# Teaching a two-helix minibinder to fit a bacterial glyoxalase-fold protein

## The starting design

Q: What is the target, and what is meant to hold it?

A: The target is a bacterial glyoxalase/fosfomycin resistance/dioxygenase domain-containing protein. The binder is a 68-residue minibinder built mainly from two helices. Structures and binding changes alike come from a computer model's predictions; nothing here has been measured in a lab.

Target sequence: MELGAFSISLNVSNIEKSKNFYEALGFVITGGDISQKWLILRNGDSTTIGLFEGMFEKNMLTFNPGWNNQAKEVNPFNDIRQIQKELMSKGIALDAIIDENSSGPAHISLKDPDGNPVLIDQHR

Starting binder sequence: PSSREARRMKIEILEKKKEMLEEMFKALEKLEEEVEDEEEKRRIRMIMMTIRHLEFGVIQALEELEEQ

Q: How does the starting design sit?

A: Helix 2 does most of the work in the predicted pose. Near its start, the binder's R42 hydrogen-bonds to the backbone of target Q70, and R45 forms a salt bridge with target E73 while lying against W67 and A71. In the middle, L54 rests on target W38 and M55, and R52 pairs with D121. Towards the end, F56 meets target M60, H107 and L119, Q60 touches F56 and P117, E63 pairs with K111, and E64 hydrogen-bonds to the backbone of E57 and K58. Helix 1 adds F25, against target H123.

## Step 1: A61V + E63M + E64R

Q: Would you be able to tell me whether A61V + E63M + E64R damages the interface between this binder and the target?

A: Yes, binding is predicted to suffer badly, so the starting design remains the best design so far. A61 touches target M55, E63 pairs with K111, and E64 holds the backbone of E57 and K58. The model finds no reliable placement for the variant. One likely factor is that methionine has no charge to offer K111, but the three mutations can't be separated.

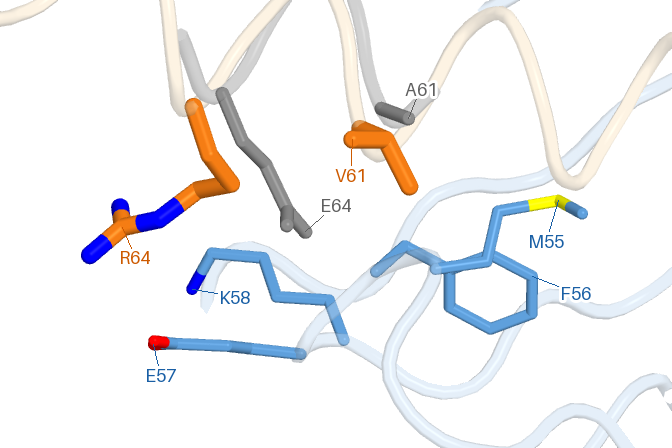
Binder mutations A61V and E64R near target M55, F56, E57 and K58, with the variant laid onto the earlier design's pose; old side chains are gray, new ones orange and target residues blue. Dashes in these pictures mark polar contacts in a single prediction; a bond that most other predictions lack is treated as absent in the text.

## Step 2: R45K + L54W

Q: Is binding to the target diminished in the R45K + L54W variant?

A: Yes, it is predicted to be greatly diminished, and the starting design stays in place. R45 lies on target W67 and A71, hydrogen-bonds to the backbone of A71 and pairs with E73; L54 covers W38 and M55. No dependable pose emerges for the variant. Lysine keeps the positive charge, so loss of charge isn't the explanation, and the contacts don't show which mutation matters more.

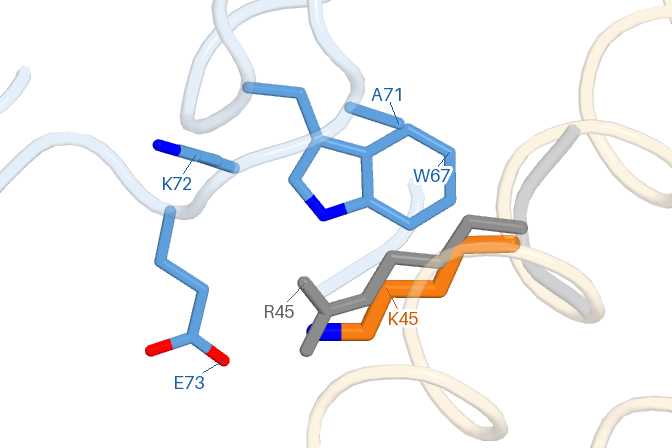
Binder mutation R45K near target W67, A71, K72 and E73, with the variant laid onto the earlier design's pose.

## Step 3: R45F + L54I

Q: Does the R45F + L54I variant enhance binding of the binder to the target?

A: No, it is predicted to reduce binding severely, and the best design so far is unchanged. The same two positions are involved, and again the model can't place the binder with confidence. Phenylalanine could still lie against target W67, but it has no charge for E73, which probably hurts. L54I changes only the shape of a greasy side chain, though its share of the loss is unknown.

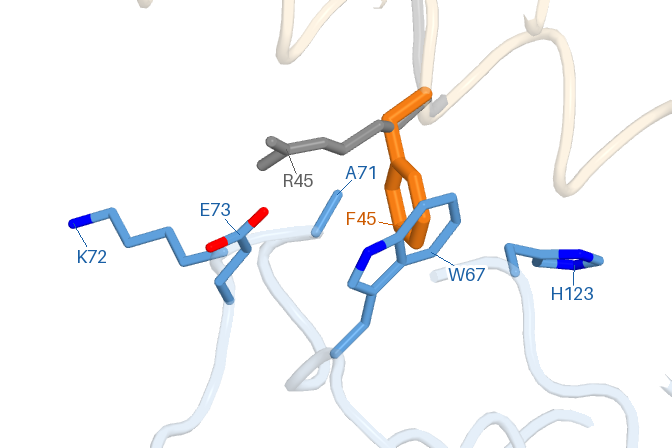
Binder mutation R45F near target W67, A71, K72, E73 and H123, with the variant laid onto the earlier design's pose.

## Step 4: K10I + M48I + V58F

Q: Would one anticipate the K10I + M48I + V58F variant to bind the target less well than the best design so far?

A: Yes, much weaker binding is anticipated by the model, and the starting design is kept. K10, on helix 1, has no steady contact with the target. M48 rests on target W67, and V58 only grazes M55. The variant's position can't be predicted reliably, and these modest contacts don't explain so large a drop.

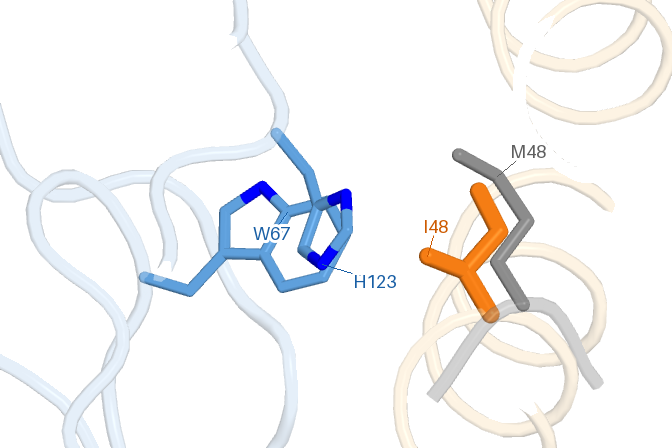
Binder mutation M48I near target W67 and H123.

## Step 5: R52M + L54E + E64Q

Q: Would you be able to tell me whether R52M + L54E + E64Q damages the interface between this binder and the target?

A: Yes, binding is predicted to suffer heavily, so the starting design carries on. R52 pairs with target D121 and touches H123, L54 lies on W38 and M55, and E64 holds the backbone of E57 and K58. The variant gets no trustworthy pose. L54E puts a negative charge where a greasy side chain met W38 and M55, a plausible cause, though the other two mutations may contribute.

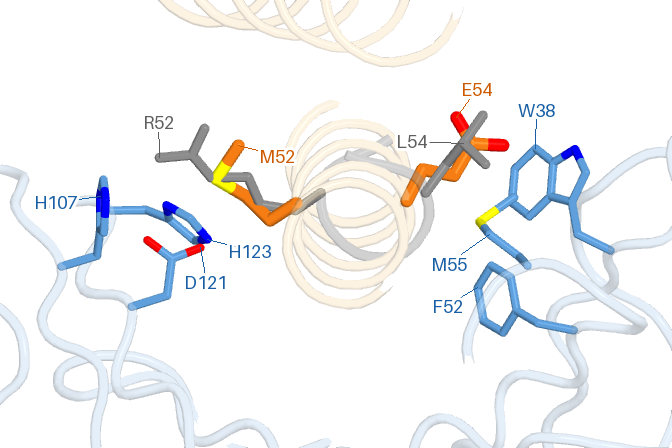
Binder mutations R52M and L54E near target W38, F52, M55, H107, D121 and H123, with the variant laid onto the earlier design's pose.

## Step 6: F25M + L54I

Q: Is binding to the target diminished in the F25M + L54I variant?

A: Yes, it is predicted to be plainly diminished, and the starting design stays. M25 still touches target H123, while I54 keeps W38 but trades M55 for F52. Nearby, H53 leaves target I40, A61 leaves M55 and E64 leaves F56, despite new contacts from M48, M49 and T50. The branched isoleucine may fit this spot less well than leucine, but F25M could equally be responsible.

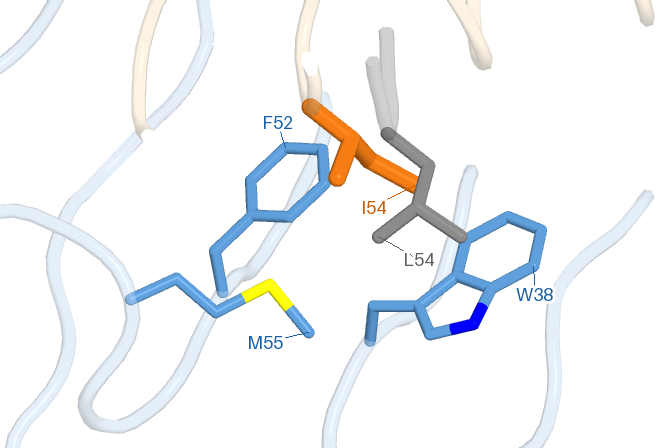
Binder mutation L54I near target W38, F52 and M55.

## Step 7: R52S + L54Y

Q: Does the R52S + L54Y variant enhance binding of the binder to the target?

A: No, binding is predicted to be essentially unaltered, and the starting design is retained. S52 gives up the salt bridge with target D121 and the contact with H123, but keeps a hydrogen bond to D121. Y54 still covers W38 and M55, as leucine did. Those preserved contacts probably explain why the pair is tolerated.

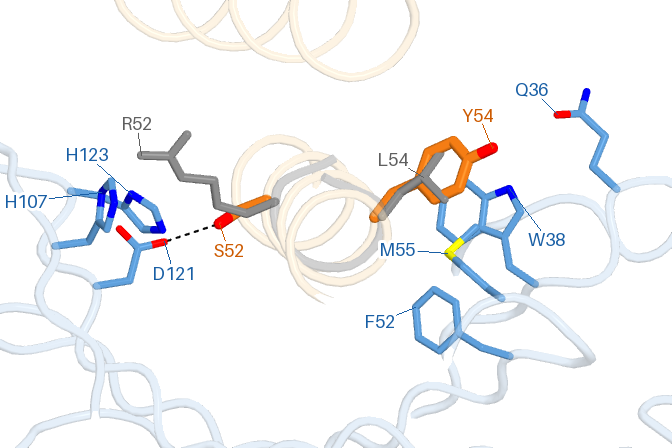
Binder mutations R52S and L54Y near target Q36, W38, F52, M55, H107, D121 and H123.

## Step 8: F56A + Q60L + E64R

Q: Would one anticipate the F56A + Q60L + E64R variant to bind the target less well than the best design so far?

A: Yes, far weaker binding is anticipated by the model, and the starting design holds its place. F56 fills the space by target M60, H107 and L119; Q60 touches F56 and P117; E64 holds the backbone of E57 and K58. No firm pose is found for the variant. Alanine is much smaller than phenylalanine, so lost packing is a likely contributor, but this step says little about Q60L itself.

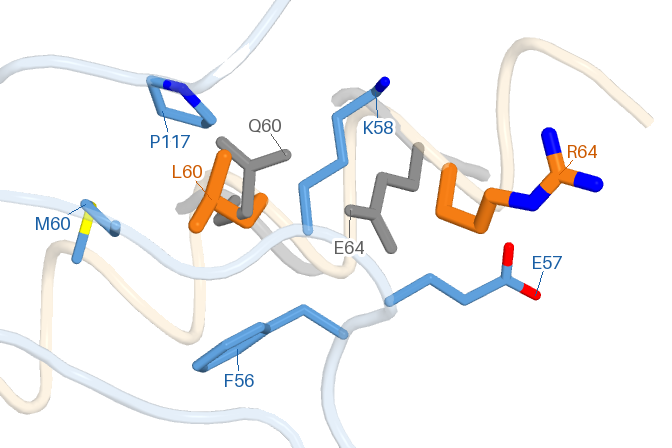
Binder mutations Q60L and E64R near target F56, E57, K58, M60 and P117, with the variant laid onto the earlier design's pose.

## Step 9: Q60Y + E64V

Q: Would you be able to tell me whether Q60Y + E64V damages the interface between this binder and the target?

A: Yes, binding is predicted to suffer greatly, and the starting design remains the reference. Q60 sits against target F56 and P117, with E64 one turn further along helix 2. The model is left unsure where the variant binds. Valine's side chain can't form the hydrogen bonds E64 makes to the backbone of E57 and K58, which may be the problem, though Q60Y isn't cleared.

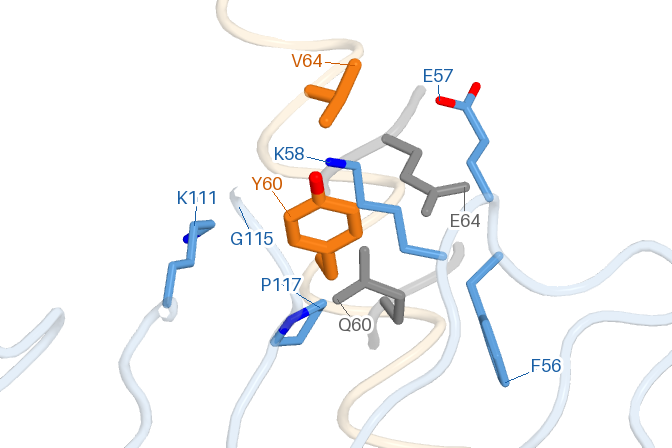
Binder mutations Q60Y and E64V near target F56, E57, K58, K111, G115 and P117.

## Step 10: E29S + L54A + Q60R

Q: Is binding to the target diminished in the E29S + L54A + Q60R variant?

A: Yes, it is predicted to be strongly diminished, so the starting design continues. E29, on helix 1, loses only a glancing contact with target P105. A54 keeps W38 but drops M55. R60 still touches F56 and P117, yet now lies close to K111. Two positive charges side by side probably repel, though the smaller A54 may matter as much. New contacts from T50 and H53 don't make up the loss.

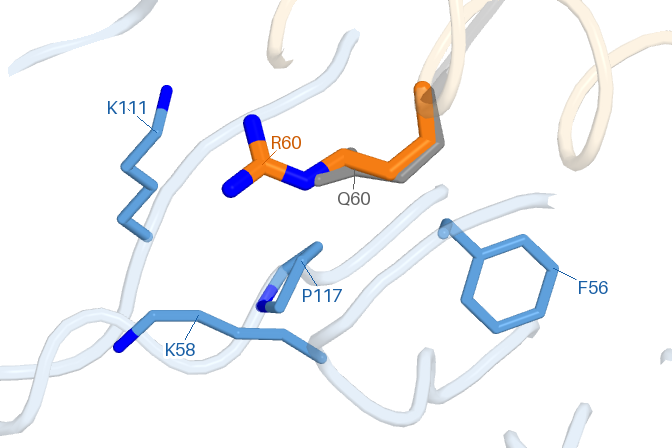
Binder mutation Q60R near target F56, K58, K111 and P117.

## Step 11: L54G + F56S + E64R

Q: Does the L54G + F56S + E64R variant enhance binding of the binder to the target?

A: No, it is predicted to reduce binding drastically, and the starting design stands. L54 covers target W38 and M55, F56 meets M60, H107 and L119, and E64 holds the backbone of E57 and K58. The variant has no convincing pose. Glycine and serine strip away most of the greasy surface at two neighbouring contacts, a likely reason, though E64R changes at the same time.

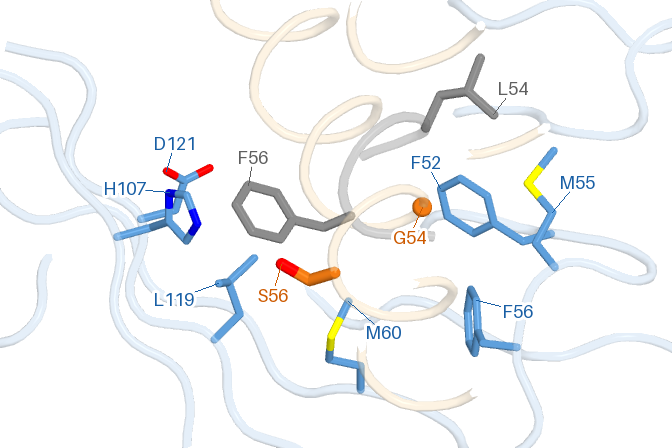
Binder mutations L54G and F56S near target F52, M55, F56, M60, H107, L119 and D121.

## Step 12: R42Y + R45E + V58A

Q: Would one anticipate the R42Y + R45E + V58A variant to bind the target less well than the best design so far?

A: Yes, much weaker binding is anticipated by the model, and the starting design is kept. The pose shifts: Y42 now hydrogen-bonds to the backbone of target G32 instead of Q70, E45 has no steady contact, and F25 loses H123. M46 moves to G32, D33 and W38. R45E reverses a charge that faced target E73, so repulsion there is a reasonable suspicion, but the mutations arrive together.

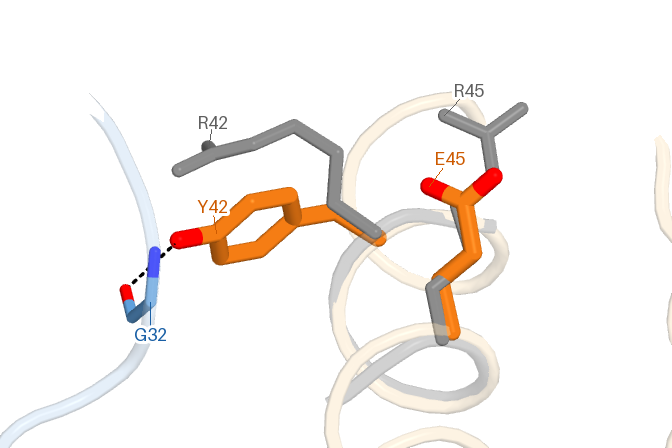
Binder mutations R42Y and R45E near target G32, with the old binder laid onto the new pose.

## Step 13: R45K + Q60N

Q: Would you be able to tell me whether R45K + Q60N damages the interface between this binder and the target?

A: Yes, binding is predicted to suffer severely, and the starting design remains. R45 works against target W67, A71 and E73, while Q60 touches F56 and P117. The model can't settle the variant into a dependable position. Both replacements are conservative, one keeping the positive charge and the other the amide, so the contacts don't account for the size of the loss.

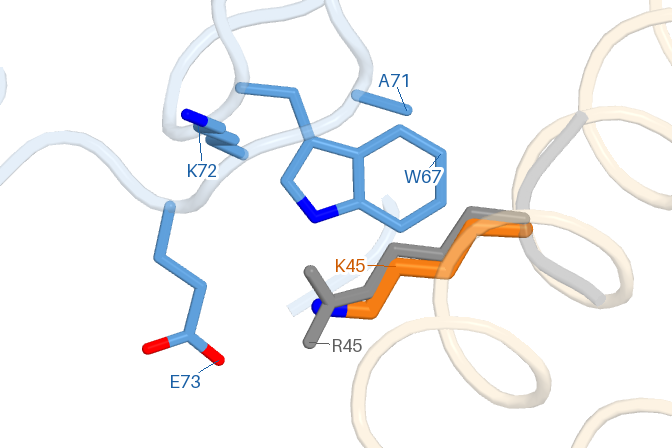
Binder mutation R45K near target W67, A71, K72 and E73, with the variant laid onto the earlier design's pose.

## Step 14: F25I + R42G

Q: Is binding to the target diminished in the F25I + R42G variant?

A: Yes, it is predicted to be sharply diminished, and the starting design is still the one to beat. I25 barely reaches target H123. G42 loses the hydrogen bond to the backbone of Q70 and the contact with K72, leaving only a faint touch on A71. Glycine has no side chain to replace arginine's contacts, which probably costs binding, though F25I weakens a second site at once.

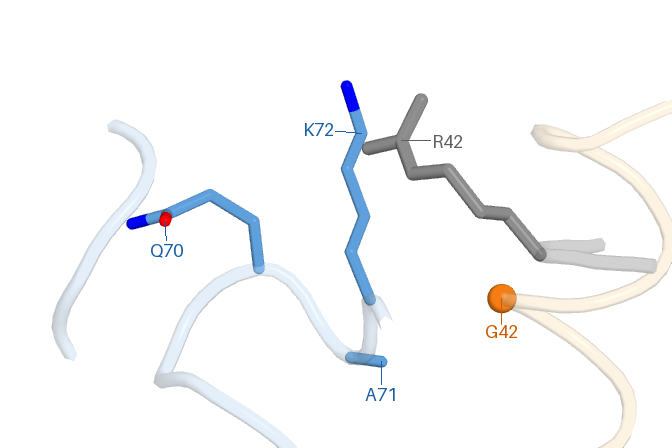
Binder mutation R42G near target Q70, A71 and K72.

## Step 15: F25A + G57E + E63Y

Q: Does the F25A + G57E + E63Y variant enhance binding of the binder to the target?

A: No, it is predicted to reduce binding very substantially, and the starting design goes forward unchanged. A25 no longer reaches target H123, E57 lies on M55, and Y63 loses the salt bridge with K111. The pose shifts, and M48 takes up H123, partly through its own backbone. Alanine is probably too small to fill F25's place, but the other two mutations cloud the picture.

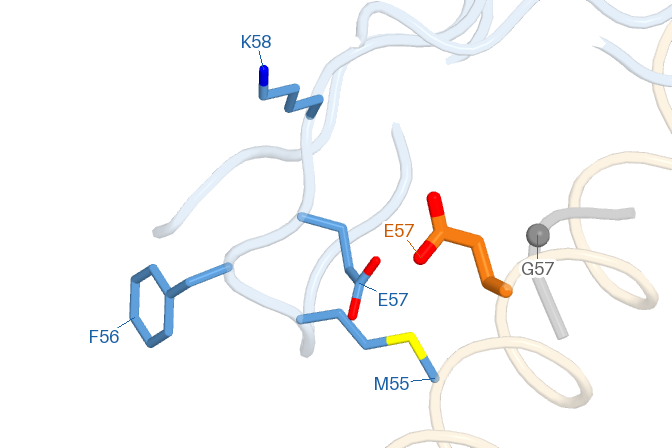
Binder mutation G57E near target M55, F56, E57 and K58.

## Step 16: F25W + M46I + L62V

Q: Would one anticipate the F25W + M46I + L62V variant to bind the target less well than the best design so far?

A: No; one would anticipate clearly better binding from the model, and this variant becomes the best design so far, carrying all three mutations. W25 keeps target H123, adds a hydrogen bond to it and reaches P105. I46 touches target R42 and A71 more lightly than methionine did, and position 62 has no steady contact either way. Elsewhere, the binder's R42 gains a salt bridge with D45. Tryptophan's larger aromatic surface is the likeliest help, though no step tests it alone.

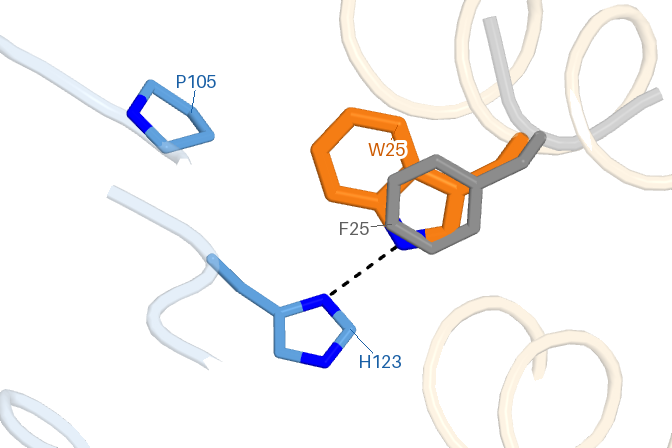
Binder mutation F25W near target P105 and H123.

## Step 17: A61G + E64R

Q: Would you be able to tell me whether A61G + E64R damages the interface between this binder and the target?

A: Yes, binding is predicted to suffer badly, and the design with W25, I46 and V62 stays the best design so far. G61 loses target M55. R64 makes a salt bridge with E57, but loses the hydrogen bonds to the backbone of E57 and K58, and the contact with F56. The new charge pair evidently doesn't compensate in the model; losing those hydrogen bonds may be why, with A61G a possible partner in the damage.

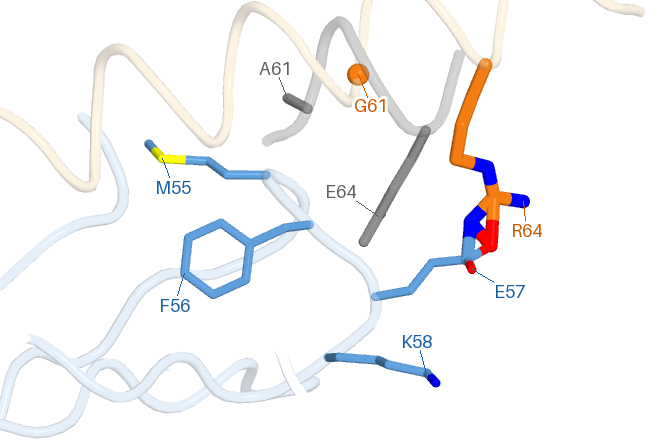
Binder mutations A61G and E64R near target M55, F56, E57 and K58.

## Step 18: W25V + R45W + E64L

Q: Is binding to the target diminished in the W25V + R45W + E64L variant?

A: Yes, it is predicted to be profoundly diminished, and the W25 design is retained. W25 holds target P105 and H123, R45 pairs with E73, and E64 holds the backbone of E57 and K58. The variant finds no credible pose. All three replacements are uncharged and greasy, so polar partners on the target are probably left unsatisfied, but no single mutation can be blamed.

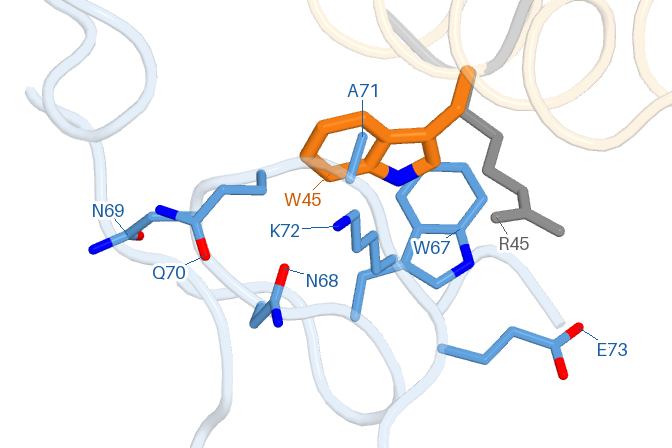
Binder mutation R45W near target W67, N68, N69, Q70, A71, K72 and E73, with the variant laid onto the earlier design's pose.

## Step 19: E29Y + Q60L

Q: Does the E29Y + Q60L variant enhance binding of the binder to the target?

A: Yes, it is predicted to enhance binding clearly, and both mutations join the best design so far. Y29 lies firmly on target P105, which E29 barely met. L60 keeps F56 and now touches K58 and P117, where Q60 had F56 and M60. F56 holds M60, and E67 gains a salt bridge with K58. Greasy and aromatic side chains probably suit these surfaces better than the polar ones they replace, though the two shares can't be told apart.

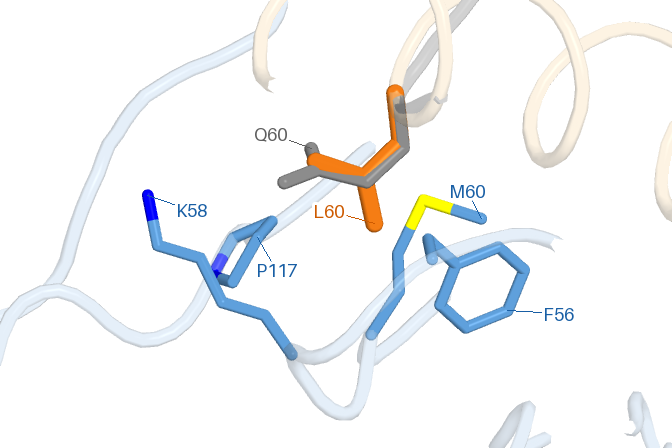
Binder mutation Q60L near target F56, K58, M60 and P117.

## The best design overall

Q: Which design comes out on top?

A: The variant from step 19 does, with F25W, E29Y, M46I, Q60L and L62V relative to the start. It is predicted to bind far better than the starting design, in a pose the model is confident about.

Final binder sequence: PSSREARRMKIEILEKKKEMLEEMWKALYKLEEEVEDEEEKRRIRIIMMTIRHLEFGVILAVEELEEQ

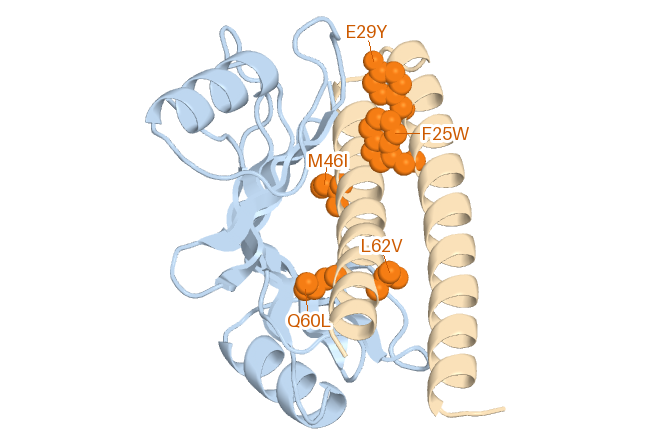
The whole final complex, with the target in pale blue, the binder in pale orange and the side chains that differ from the start as orange spheres.

## What this target wants from a binder

Q: Which positions carry the interface, and what does each need?

A: On helix 1, the predictions favor aromatic side chains facing target P105 and H123: tryptophan at 25 and tyrosine at 29. Methionine, isoleucine, alanine and valine at 25 all appear in weaker variants, always with other mutations.

On helix 2, they favor keeping arginine at 42 and 45, near target Q70, D45, A71 and E73. Even lysine at 45 accompanies large losses, so positive charge alone may not be enough. Glutamate suits 63, opposite K111, and 64, where it holds the backbone of E57 and K58. Every replacement tried at 64 sits in a much weaker variant, including an arginine that forms a new salt bridge.

Between these charged spots the target wants greasy contact: leucine at 54 by W38 and M55, phenylalanine at 56 by M60, H107 and L119, and leucine at 60 by F56 and P117. Tyrosine at 54 is tolerated alongside serine at 52, which suggests that a hydrogen bond to D121 can stand in for arginine's salt bridge.

Q: What is best avoided?

A: The predictions advise against shrinking 54 or 56, placing a negative charge at 54 or 45, adding a positive charge at 60 near K111, and changing A61 to either glycine or valine. Most of these mutations were tried in company, so they are strong hints rather than isolated proofs.